Nanobody variants against MraZ

A glutamate sits on a strand of the Nevskiaceae transcriptional regulator MraZ, a charged residue beside hydrophobic side chains from the neighboring helices. This was the site for a series of nanobody variants. Nothing was measured: all structures and outcomes here were computed.

Target sequence: MFAGSHQVSIDDKGRLAIPARFRQSLSESCGGRLVLTTGPDPCVEIYPQPEFERIVRDIEAMEDRLIAERLKKVVIGFAVETTMDAQGRVLLQPMLRKRARTDPSSEAVLMGQHTRFDLWSQALWDERFGEGSDLFGSLEDAFRTLKR

Starting nanobody: QVQLQESGGGLVQAGGSLRLSCAASGRTFSGTSMGWYRQAPGKEREFVATIFSFGFAFYADSVKGRFTISRDNAKNTVYLQMNSLKPEDTAVYYCAAPGEELGPGADLRAELVGYWGQGTQVTVSS

That glutamate, target E81, initially made hydrogen bonds with the side chain and backbone of binder S53 in CDR2. Around it lay the loop's phenylalanines: F52 against target I76, A79 and E81, F54 against target Q49, F52 and E53, and F56 against target V56, E60 and I76.

The first step made P104R and L112V in CDR3, and predicted binding held steady. P104 had grazed target V80, whereas R104 bonded backbone to backbone with target T82, and V112 reached target P94. The pose shifted and other contacts formed, but they brought no clear benefit, so the starting design stayed.

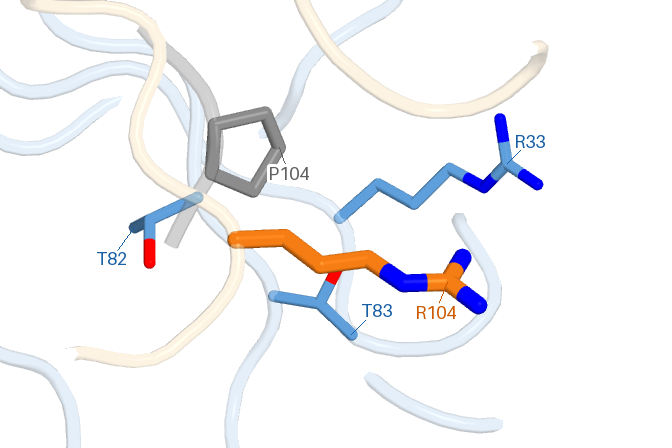
P104R near target R33, T82 and T83, with the old binder laid onto the new pose, the old side chain gray, the new orange and target residues blue. Only one of the repeated predictions is pictured each time, with dashes for its possible hydrogen bonds; only those that persist from model to model count as bonds in the text.

Following F52K, F56V and A106V, the complex was predicted to be far less stable, and the binder could not be placed reliably. Binder F52 and F56 had both covered target I76, which A106 only brushed. Trading those rings for a charge and a short branch probably suited this hydrophobic surface poorly.

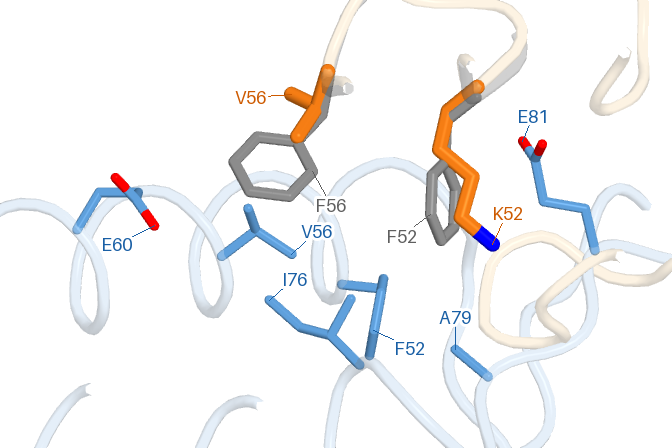
F52K and F56V laid onto the earlier pose, near target V56, I76, A79 and E81.

Once S53N and F54H were made, the modelled interaction was severely undermined, leaving no dependable pose. Asparagine may not reproduce serine's bonds to target E81, and histidine offers a more polar ring to target F52. Either could have been responsible.

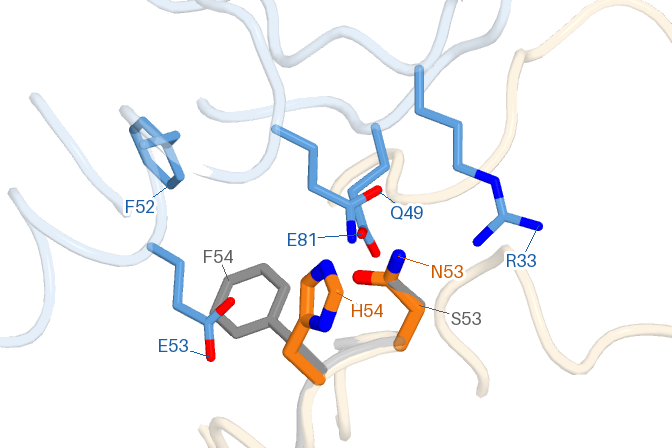
S53N and F54H laid onto the earlier pose, near target Q49, F52, E53 and E81.

With F54K and G105L, the predicted interaction was much weaker and its geometry uncertain. Lysine removed the ring lying against the target helix, while leucine added bulk where glycine had skimmed target A79.

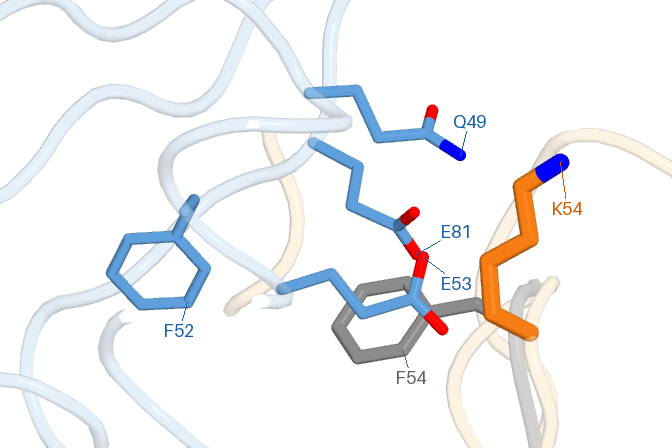
F54K laid onto the earlier pose, near target Q49, F52 and E53.

The binder was next altered by P104G and L112Y, and its predicted grip tightened. G104 exchanged proline's glancing contact for a main-chain hydrogen bond with target E81, perhaps because glycine supplies the amide hydrogen and flexibility that proline lacks. Y112 lay against target Q93 and P94, where leucine had made no lasting contact, and binder A106 settled onto target I76. Both edits were carried forward.

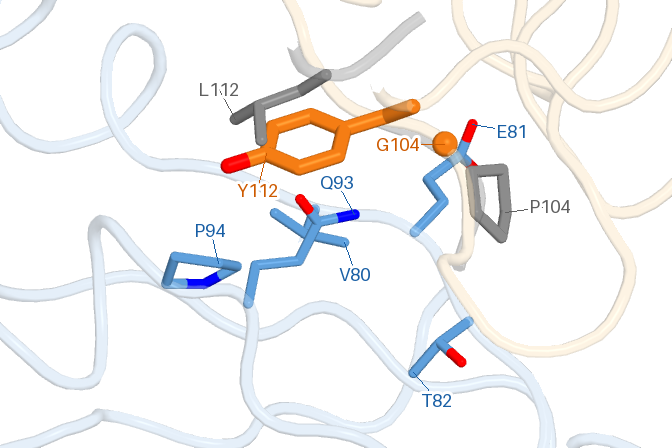
P104G and L112Y with target V80, E81, Q93 and P94.

For F56A and G105L, the takeaway was little change in predicted binding. Alanine gave up the ring's packing and merely brushed target V56, while L105 hardly met the target. Binder A106 moved from target I76 to A79 and V80, losing its backbone bond to A79. The ring at binder position 56 thus seemed dispensable, but neither edit was kept.

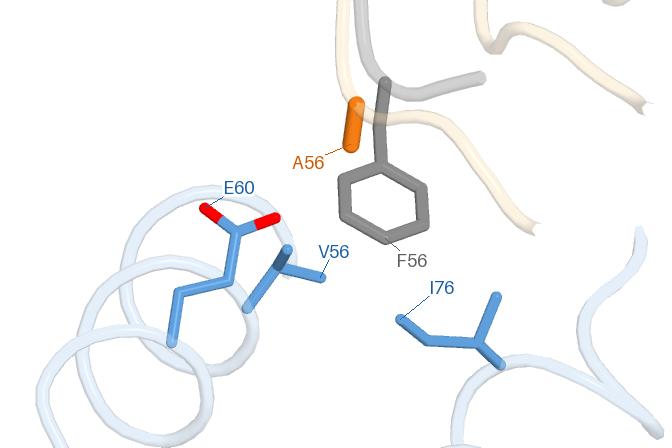
F56A with target V56, E60 and I76.

Following F56A and F58Y, the modelled complex was more stable. Binder F58 had had no steady partner, but Y58 rested on target K73, I76 and G77, and binder A106 shifted from I76 to G77. Since alanine again shed contacts, the tyrosine was the likelier contributor, though it was not tested alone. This became the best design so far.

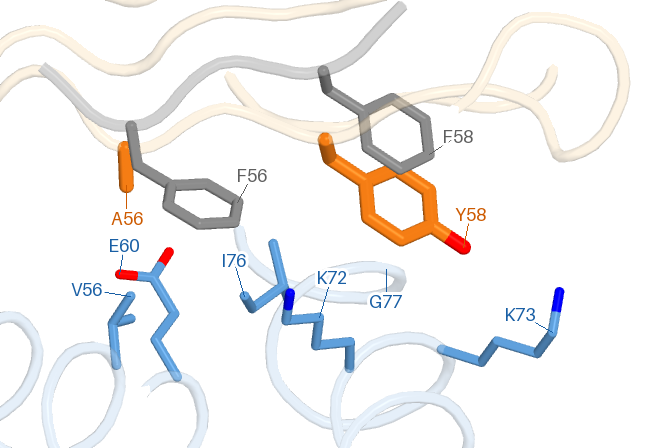
F56A and F58Y with target V56, K73, I76 and G77.

Once S53I and R109L were made, the predicted interaction was greatly weakened, with no trustworthy pose. Binder R109 had leaned on target M95, close to the like charge of target K98. Any relief of that repulsion was apparently outweighed, perhaps because isoleucine has no hydroxyl to offer target E81.

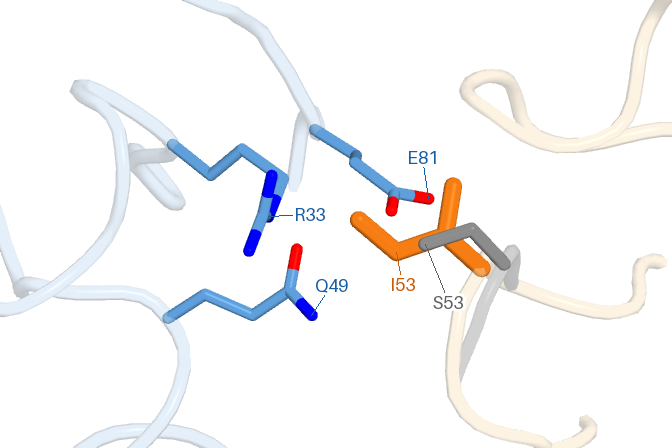
S53I laid onto the earlier pose, near target R33, Q49 and E81.

Owing to G31R, S53K and F54N, the computed interaction was badly undermined, and no clear placement emerged. The edits removed the serine hydroxyl and a ring that by now also reached target V35 and E81. They may also have brought positive charge too near target R33.

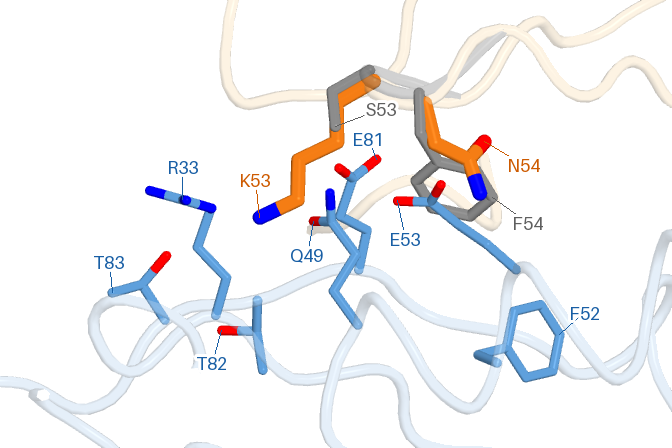
S53K and F54N laid onto the earlier pose, near target R33, F52 and E81.

The binder then received S53K and L102Y, and its predicted grip loosened sharply. L102 had rested on target L91 and Q93, but the new contacts could not be assigned. Although lysine might seem a natural partner for target E81, it was probably too long to replace serine's close hydrogen bond.

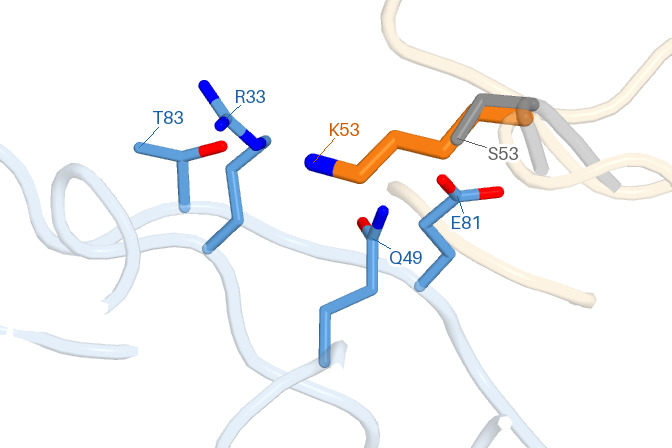
S53K laid onto the earlier pose, near target R33, Q49 and E81.

With F54V and L102I, predicted binding deteriorated greatly. V54 still met target Q49 and E53 but lost V35, F52 and E81, while I102 only grazed target L91 and Q93. The backbone bond from binder A106 to target A79 also went. Hydrophobic character apparently did not suffice without the shape to reach these surfaces.

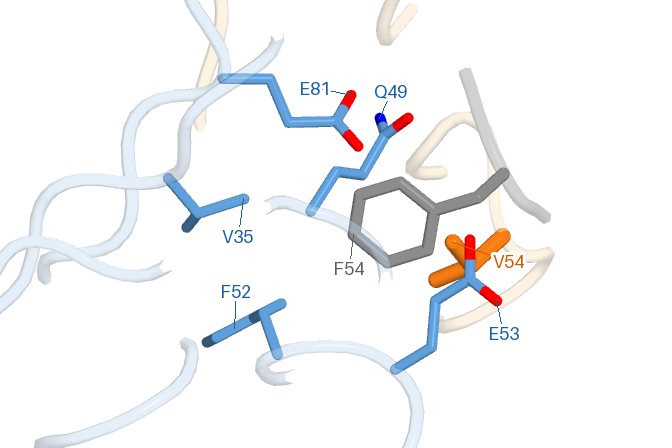
F54V with target V35, Q49, F52, E53 and E81.

Following L102Y, A106G and Y112D, the complex was predicted to be more stable. Y102 kept leucine's partners and added target P94, which binder position 112 released as its new aspartate hydrogen-bonded to target Q93. G106 lost the packing on target G77 but retained the backbone bond to A79, and binder G103 lost its bond to Q93. All three edits were kept. Tyrosine's acceptance here suggested that S53K had caused the earlier loss when the two were paired.

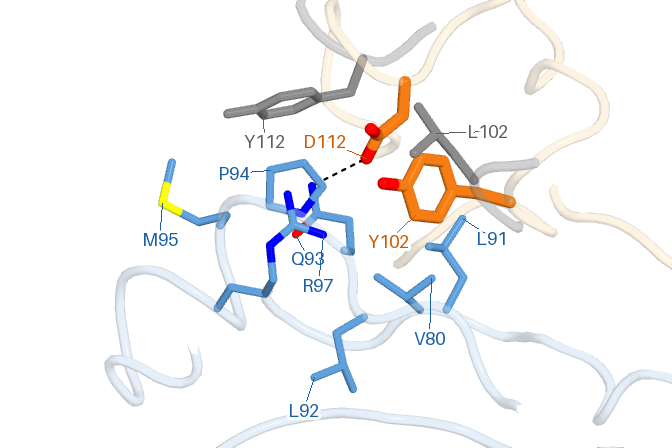
L102Y and Y112D with target L91, Q93 and P94.

Once S53P, G104F and R109Y were made, the modelled interaction was far weaker and the pose unresolved. Proline removed both the hydroxyl and the amide hydrogen of a serine bonded to target R33 and E81. Phenylalanine may also have hindered CDR3's backbone approach to E81, and tyrosine may have disturbed packing on target M95.

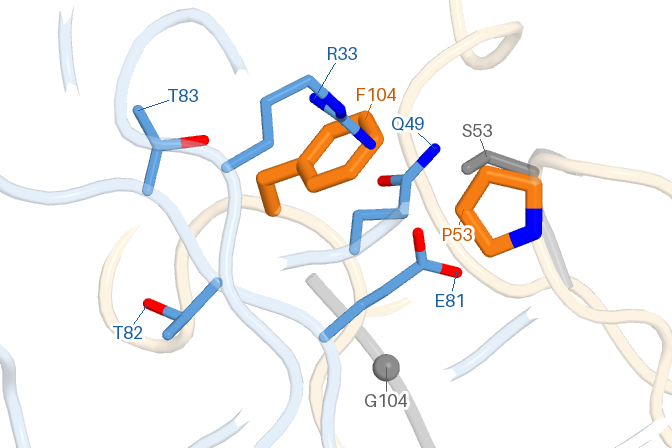
S53P and G104F laid onto the earlier pose, near target R33, E81 and T82.

Through G31N and A56L, the predicted interaction was reinforced. In CDR1, N31 bonded to target R33 through its side chain, where glycine had used its backbone. L56 reached target V56 and I76, recovering hydrophobic contact that alanine lacked, and binder D107 settled against target G77. Both edits were carried forward, their separate shares unknown.

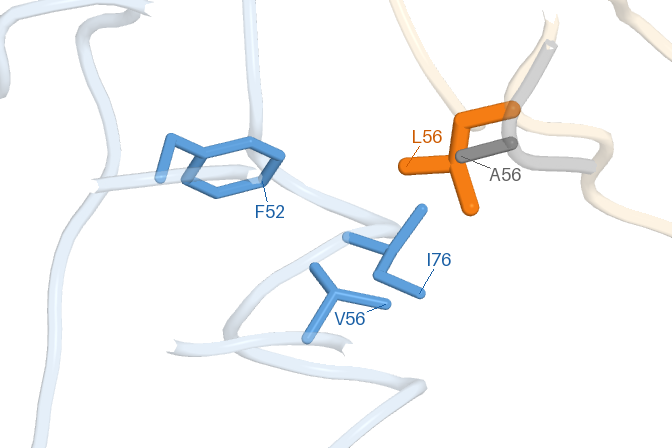
A56L with target F52, V56 and I76.

The binder was altered by F52W and Y58L, and its predicted grip became much looser. W52 reached target V35 and F52 but left I76, while L58 kept I76 and lost K73 and G77. Binder L56 lost target V56, and the framework salt bridges from D61 to target K73 and K64 to target E69 broke, suggesting that this edge of the binder had lifted.

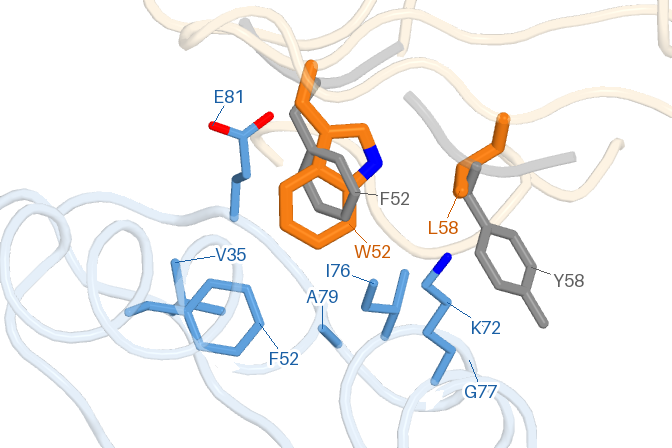
F52W and Y58L with target V35, F52, I76 and G77.

The best design overall carried G31N, F56L, F58Y, L102Y, P104G, A106G and L112D. It had a confidently modelled interface and was predicted to bind far better than the start.

Final nanobody: QVQLQESGGGLVQAGGSLRLSCAASGRTFSNTSMGWYRQAPGKEREFVATIFSFGLAYYADSVKGRFTISRDNAKNTVYLQMNSLKPEDTAVYYCAAPGEEYGGGGDLRAEDVGYWGQGTQVTVSS

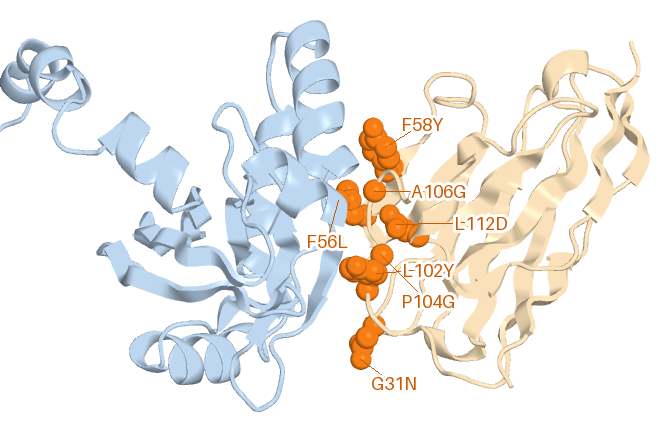
The whole final complex, with the target pale blue, the binder pale orange and side chains that differ from the start as orange spheres.

For this target, the predictions favor a binder that surrounds E81 with hydrogen bonds, from a small serine at position 53 and a glycine-rich CDR3 backbone that also pairs with target G77 and A79. They favor phenylalanines at binder positions 52 and 54, leucine at 56 and tyrosine at 58 to cover the surface around target F52, V56 and I76. At the edges, they favor Y102 over target L91 and P94, polar partners at binder positions 31 and 112 for target R33 and Q93, and intact framework salt bridges. They argue against replacing binder F52, S53 or F54: every variant that did so fared far worse, although each carried other edits too.